Biochemist: The target is a DUF6894 domain-containing protein from Methylobacterium: MPRYFFDIHDGEFLQDKDGLELANLSAARAEARRALTGLIGCCDEAKDAAHVRVDVRCEGGQRLLAATLLLVVEDIQAASLP

The starting binder is an antibody Fv, numbered sequentially along each chain: VH: QVQLVQSGAEVKKPGSSVKVSCKASGYTFSYYFINWVRQAPGQGLEWIGQINLLSGIPNYNAKFQGRVTITVDKSTTTAYMELSSLRSEDTAVYFCAGVPFPRRGFYLYYWGQGTTVTVSS VL: DIQMTQSPSSLSASVGDRVTITCKASQDIDDDLAWYQQKPGKAPKFLIYYASSRQWGVPDRFSGSGSGTDFTLTISSLQPEDFATYFCQQALELPLTFGQGTKLEIK

Computed backbone of the complex, before any changes:
Amino acid sequence: MPRYFFDIHDGEFLQDKDGLELANLSAARAEARRALTGLIGCCDEAKDAAHVRVDVRCEGGQRLLAATLLLVVEDIQAASLP
Amino acid sequence: QVQLVQSGAEVKKPGSSVKVSCKASGYTFSYYFINWVRQAPGQGLEWIGQINLLSGIPNYNAKFQGRVTITVDKSTTTAYMELSSLRSEDTAVYFCAGVPFPRRGFYLYYWGQGTTVTVSS
Amino acid sequence: DIQMTQSPSSLSASVGDRVTITCKASQDIDDDLAWYQQKPGKAPKFLIYYASSRQWGVPDRFSGSGSGTDFTLTISSLQPEDFATYFCQQALELPLTFGQGTKLEIK
């Protein structure tokens, strides 16, 4: 089975040295989506914004896709609405 | 690469407590689970519990519920397992094992070197 | 809790032999099964996940198969460094549970 590598950008860069042996790119896409949803900050952090990107690479080093998750929390005041 | 470095061996008396540390390096504290597994001399592997490093929420094996506390210090990227009311049956090597980032299932990708805890009178 | 049963509990073999170790789950776990190798005095080493996927750096002679309740680990040509104890683990749900282990010894 092909091996895919999942590099993470979340303020820091974490290069995936091991990768995952997966059947195809569709499976790698699914794994990238799981990684994004699990990497979003927990309720314990008082952050109004989070940005996480996962780059999927093949064994030859070529990037095949990137998935990005953005979380933004904004205060809304009635006076600031039209 | 992820490295898990555990605290040193402990000799304890029955009825006391032990706290084992597991320091993670090579990734941010928010991305990994840390599991705790023990192995009594000549025996198999027994899962004690885990902690989500992102949320700080632990899950324990019911066998140890009430005696075990698993915590995390995000500032030092260190997980802790504390086992209280020690008995001779708790004599074992205690391992931490980590998950590099959220993935399907509960797999133990990287293991610490183990911490020997001996409980004797 | 899901019980994991390995067989055999011990096995003697020679370098170059083909070795098969089996693992049975007490209920359907799909392909959420792991295999670990442990040498005396060392931590377990992660070998196989998703029943058949090899961890990075694991030699091709190690292969896993199965789904549902019945799983196998095969070493196609045993090497001197392969003499160890092997554990299966269900990875579907908490609490995590392990097989009792299979000790592979040199004949």

How does it sit?

Structural biologist: It has no placement we can trust. All structures and binding outcomes here are computed, not measured.

Biochemist: True or false: heavy-chain P102->S and R103->K with light-chain S53->A would favor binding.

Structural biologist: False; they are predicted to disfavor it. Neither design docks convincingly, so contacts offer no explanation.

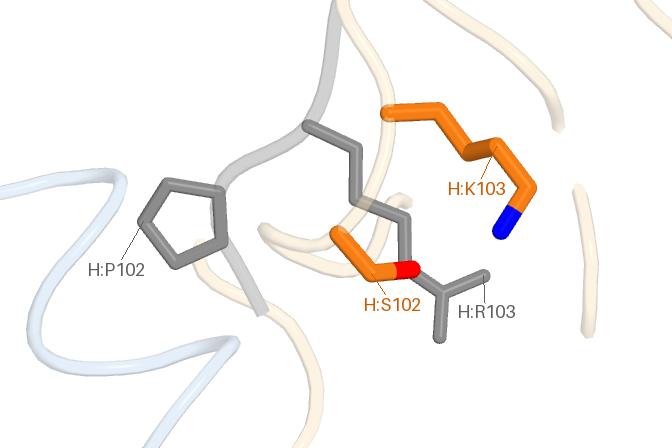
Heavy-chain P102->S and R103->K, old binder overlaid on the new pose, with old side chains gray, new ones orange and target residues blue, though none is near enough to draw here. The close-ups each come from a single predicted structure, whose polar contacts are dashed; some don't hold up in repeat predictions, and the text doesn't count them.

Biochemist: Do heavy-chain T28->L and L108->F make a weaker binder?

Structural biologist: Yes, weaker in the prediction. Enlarging these CDR-H1 and CDR-H3 side chains leaves the placement uncertain.

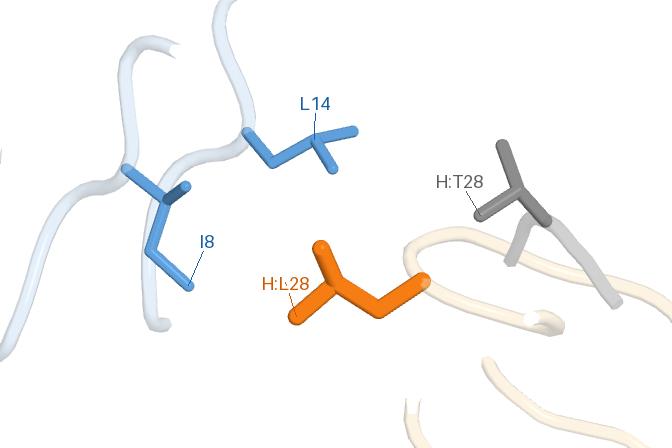
Heavy-chain T28->L, overlaid on the new pose, with target I8 and L14.

Biochemist: Do heavy-chain G26->K and S55->P with light-chain Y50->R weaken or strengthen binding?

Structural biologist: They are expected to weaken it. Three loops change, still without a dependable interface to interpret.

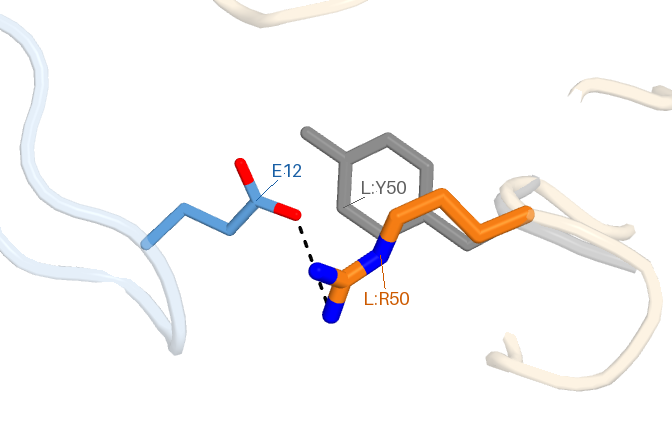
Light-chain Y50->R, overlaid on the new pose, with target E12.

Biochemist: Choose a label for heavy-chain Y31->T with light-chain Y50->S: beneficial, detrimental or neutral.

Structural biologist: Detrimental, as modelled. Two aromatics become small and polar, and docking stays unresolved. We keep the starting design.

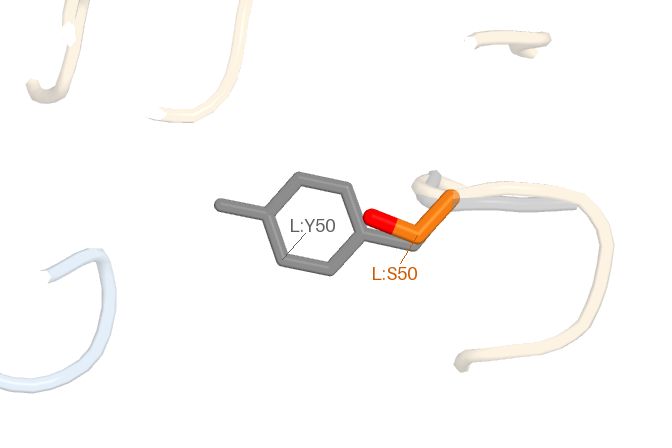
Light-chain Y50->S, overlaid on the new pose, with no target residue near enough to draw.

Biochemist: With heavy-chain P102->Y and light-chain Y49->P, would binding suffer?

Structural biologist: No, predicted binding improves greatly, and this becomes the running best. A definite pose appears, with Y102 in CDR-H3 lying against target I8, L14 and L39. Light-chain P49, in the framework, only grazes target L20. An aromatic ring on that hydrophobic patch is a plausible anchor, though this step doesn't separate the substitutions.

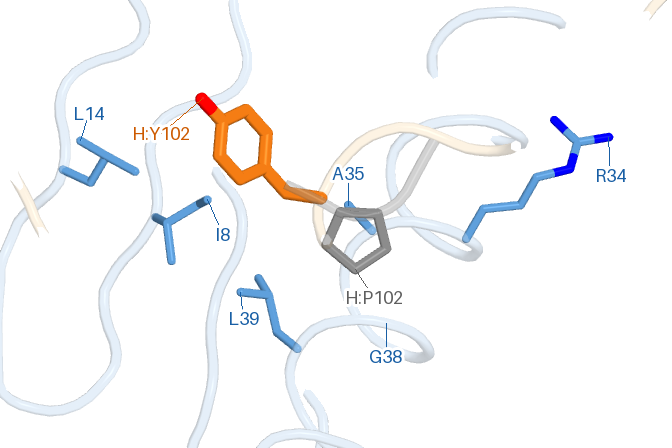
Heavy-chain P102->Y with target I8, L14, R34, A35, G38 and L39.

Biochemist: Is heavy-chain F101->L worth it?

Structural biologist: Not for binding; little change is expected, so F101 stays. Its ring rests on target C42, whereas leucine just brushes G38 and L39. Elsewhere, heavy-chain Y31 gains contact with target D10 and light-chain R54 loses contact with target E21.

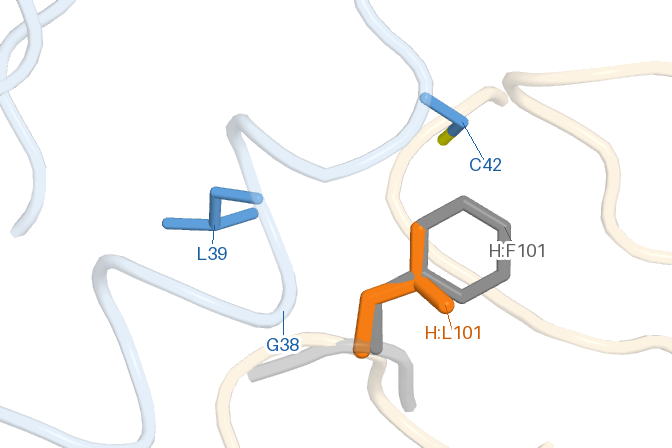
Heavy-chain F101->L with target G38, L39 and C42.

Biochemist: True or false: relative to the running best, heavy-chain L54->Q with light-chain P49->E would favor binding.

Structural biologist: False; predicted binding is about the same, and neither is kept. Q54 meets target C43 more fully than leucine does, and E49 settles against target L20. However, light-chain Q55 loses its hydrogen bond to target D18, perhaps offsetting those gains.

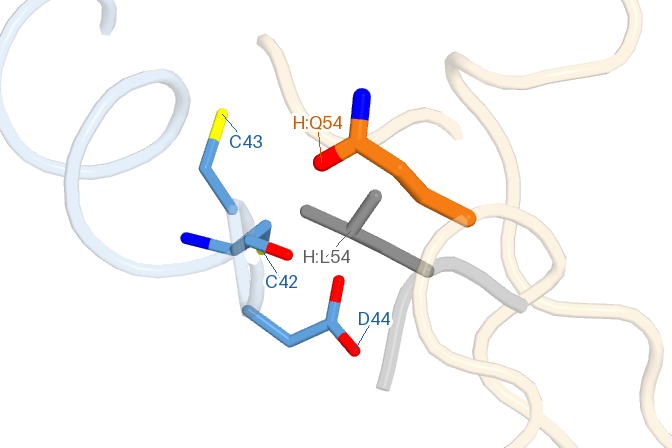
Heavy-chain L54->Q with target C42, C43 and D44.

Biochemist: Can you tell me whether heavy-chain R104->W makes a weaker binder?

Structural biologist: Yes, far weaker by prediction. This CDR-H3 arginine forms a salt bridge with target E31 and lies against target R34, despite their like charges. Tryptophan cannot make that salt bridge, and the pose becomes unreliable.

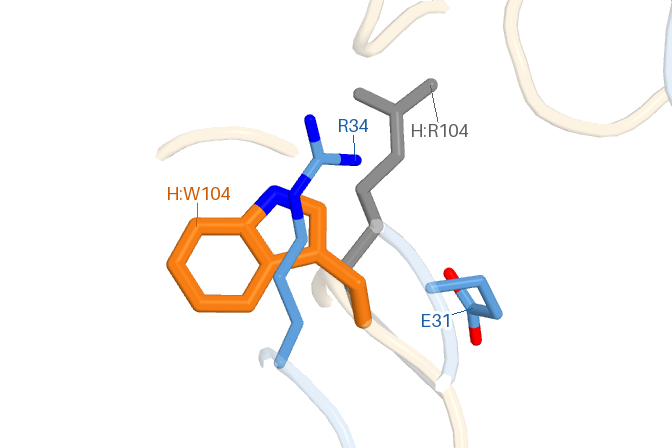
Heavy-chain R104->W with target E31 and R34.

Biochemist: Does heavy-chain Y31->K weaken or strengthen binding?

Structural biologist: It strengthens predicted binding and joins the running best. The CDR-H1 tyrosine hydrogen-bonds to target D10 and contacts L14 and L39. Lysine gives up L14, keeps L39 and forms a salt bridge with D10, so charge pairing probably accounts for the gain.

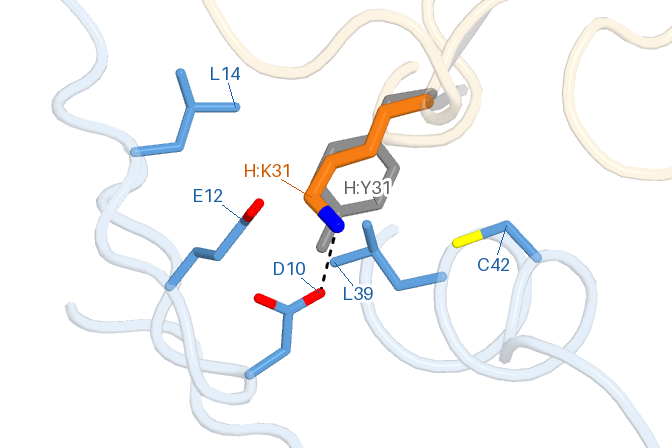
Heavy-chain Y31->K with target D10, E12, L14, L39 and C42.

Biochemist: Is heavy-chain R104->P beneficial, detrimental or neutral?

Structural biologist: Strongly detrimental, as computed, so it is dropped. Arginine here leans on target R34, and with proline the binder has no reliable placement. Removing the nearby like charge is apparently not enough to help.

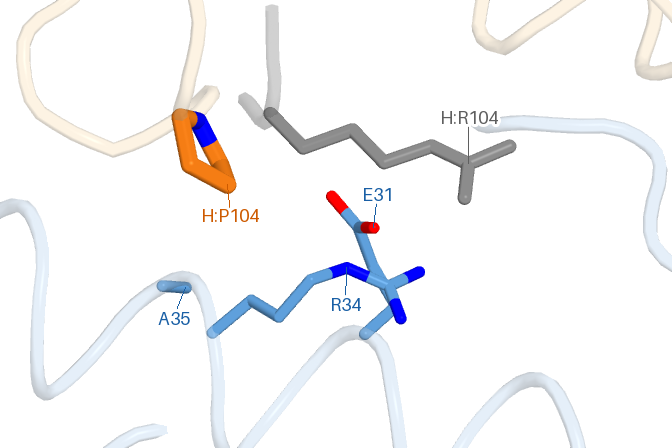
Heavy-chain R104->P with target E31, R34 and A35.

Biochemist: If heavy-chain R104->P and G105->L were made with light-chain P49->Y, would binding suffer?

Structural biologist: No, it is predicted to improve, and all three carry forward. P104 now nestles against target E31 and R34, while L105 reaches target C42, where glycine had no lasting contact. Restored Y49 lies on target L20 and hydrogen-bonds to the E21 backbone. Heavy-chain N52 and Y102 gain hydrogen bonds to target C42 and R34, although light-chain Y50 and Q55 lose contacts. Proline's effect evidently depends on its companions, but we cannot say which.

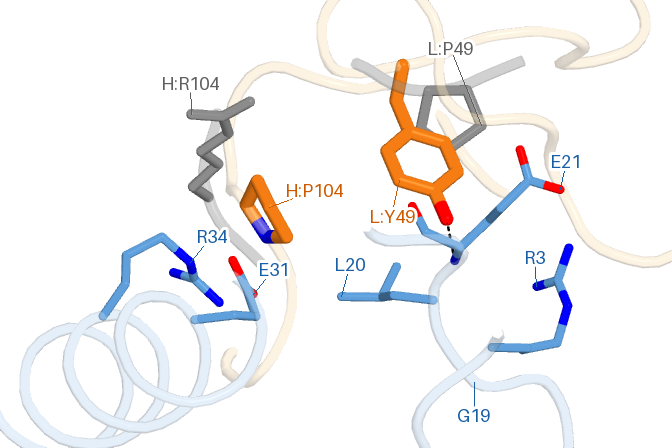
Heavy-chain R104->P and light-chain P49->Y with target R3, G19, L20, E21, E31 and R34.

Biochemist: What about heavy-chain I57->K? Worth it?

Structural biologist: Not for binding; no real change is expected. Neither side chain at this CDR-H2 position consistently reaches the target, so isoleucine stays.

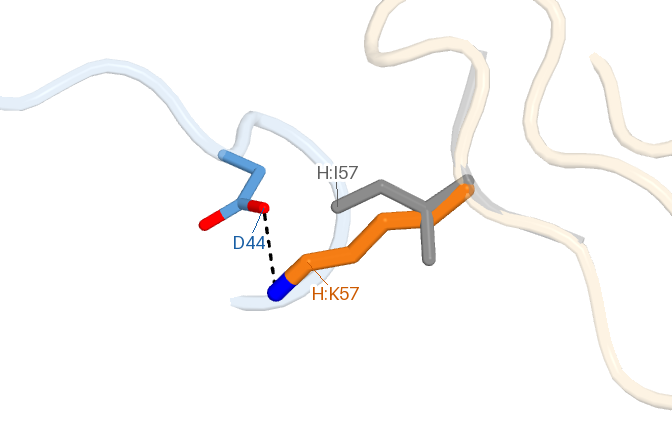
Heavy-chain I57->K with target D44.

Biochemist: True or false: heavy-chain V99->T with light-chain Y49->M would favor binding.

Structural biologist: True, in the prediction, and both enter the running best. M49 keeps the contact with target L20 but loses the hydrogen bond to E21. Position 99 makes no consistent target contact either way, while heavy-chain Y27 newly meets target L14. The contacts don't clearly explain the gain.

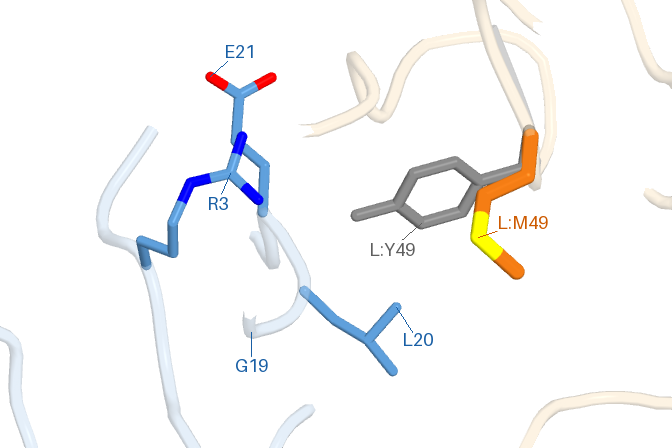
Light-chain Y49->M with target R3, G19, L20 and E21.

Biochemist: Do heavy-chain R103->Y and light-chain W56->Y make this a weaker binder?

Structural biologist: Yes, it is modelled as weaker, so both are dropped. Y103 trades arginine's salt bridge with target D16 for hydrogen bonds to D16 and the G19 backbone. Y56 meets target R3 and D18, as tryptophan does. Other hydrogen bonds appear, but heavy-chain Y27 leaves target L14. The lost charge pair is a likely cost, though it isn't tested alone.

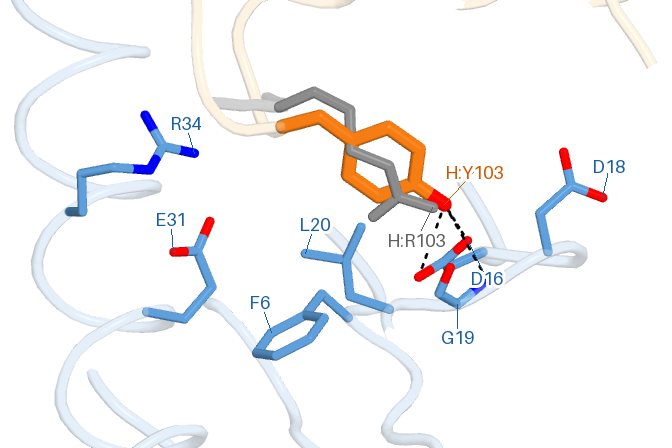
Heavy-chain R103->Y with target F6, D16, D18, G19, L20, E31 and R34.

Biochemist: Does heavy-chain Y102->F weaken or strengthen binding?

Structural biologist: Neither; predicted binding is steady, and tyrosine stays. Phenylalanine covers the same target I8, L14 and L39 and keeps the backbone hydrogen bond to R34, suggesting the hydroxyl is dispensable.

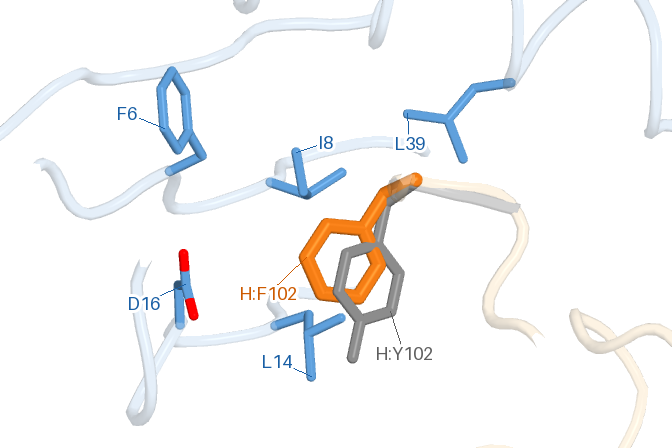
Heavy-chain Y102->F with target F6, I8, L14, D16 and L39.

Biochemist: Which label fits heavy-chain L54->H and F101->Q with light-chain S53->I: beneficial, detrimental or neutral?

Structural biologist: Detrimental, by a large predicted margin, so none is kept. H54 hydrogen-bonds to the backbone of target C42 and C43, but Q101 loses phenylalanine's contact with C43, and heavy-chain F33 and N52 let go of C42. I53 cannot make serine's hydrogen bond to the target E21 backbone, and light-chain Y50 leaves target L22. Poorer hydrophobic cover of the cysteines may contribute, but no single substitution can be blamed.

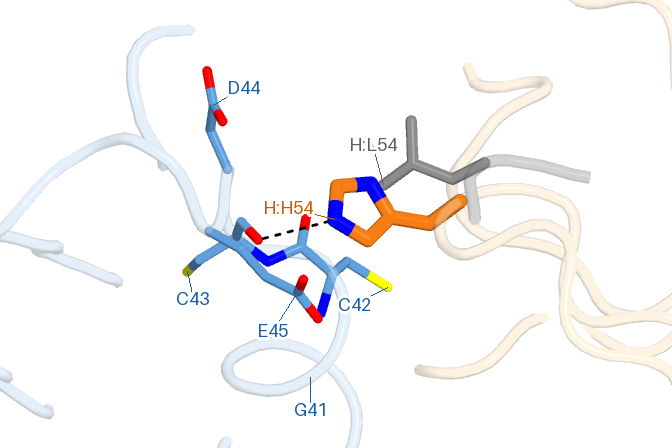
Heavy-chain L54->H with target G41, C42, C43, D44 and E45.

Biochemist: Would binding suffer with heavy-chain I57->F?

Structural biologist: No, it is expected to hold steady, and isoleucine remains. It only skims target D44, and phenylalanine finds no lasting contact.

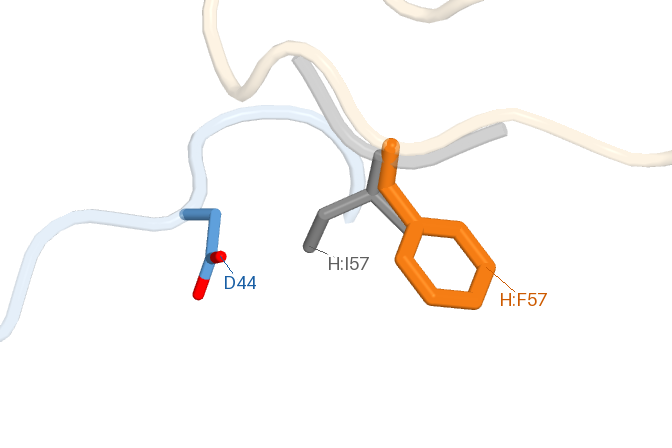
Heavy-chain I57->F with target D44.

Biochemist: Which design comes out best overall?

Structural biologist: The one carrying heavy-chain Y31->K, V99->T, P102->Y, R104->P and G105->L with light-chain Y49->M. It has a confident modelled interface and far better predicted binding than the start: VH: QVQLVQSGAEVKKPGSSVKVSCKASGYTFSKYFINWVRQAPGQGLEWIGQINLLSGIPNYNAKFQGRVTITVDKSTTTAYMELSSLRSEDTAVYFCAGTPFYRPLFYLYYWGQGTTVTVSS VL: DIQMTQSPSSLSASVGDRVTITCKASQDIDDDLAWYQQKPGKAPKFLIMYASSRQWGVPDRFSGSGSGTDFTLTISSLQPEDFATYFCQQALELPLTFGQGTKLEIK

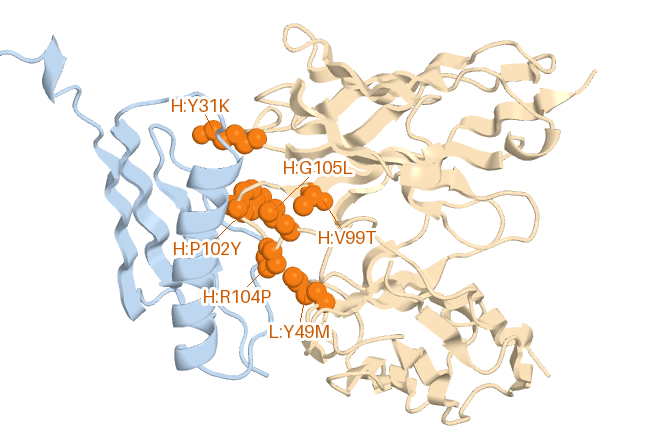
The whole final complex, target pale blue and binder pale orange, with side chains that differ from the start as orange spheres.

Biochemist: So what does this target want from a binder?

Structural biologist: The predictions favor an aromatic ring at heavy-chain 102, on target I8, L14 and L39, with positive charges at heavy-chain 31 and 103 to pair with target D10 and D16. They also favor hydrophobic heavy-chain F33, L54, F101 and L105 around target C42 and C43, with heavy-chain N52 bonding to the backbone there.

On the light chain, M49 covers target L20, Y50 meets target L22 and E31, S53 and R54 make polar contacts with target E21, and W56 lies against target R3 and D18. Heavy-chain 57 seems to offer little.

The predictions argue against replacing heavy-chain R104 alone with tryptophan or proline; proline is favored only alongside heavy-chain L105 and the light-chain 49 change. More tentatively, since these substitutions come in groups, avoid removing the charge at heavy-chain 103, or making the cysteines' neighbors more polar while giving up the light-chain S53 hydroxyl.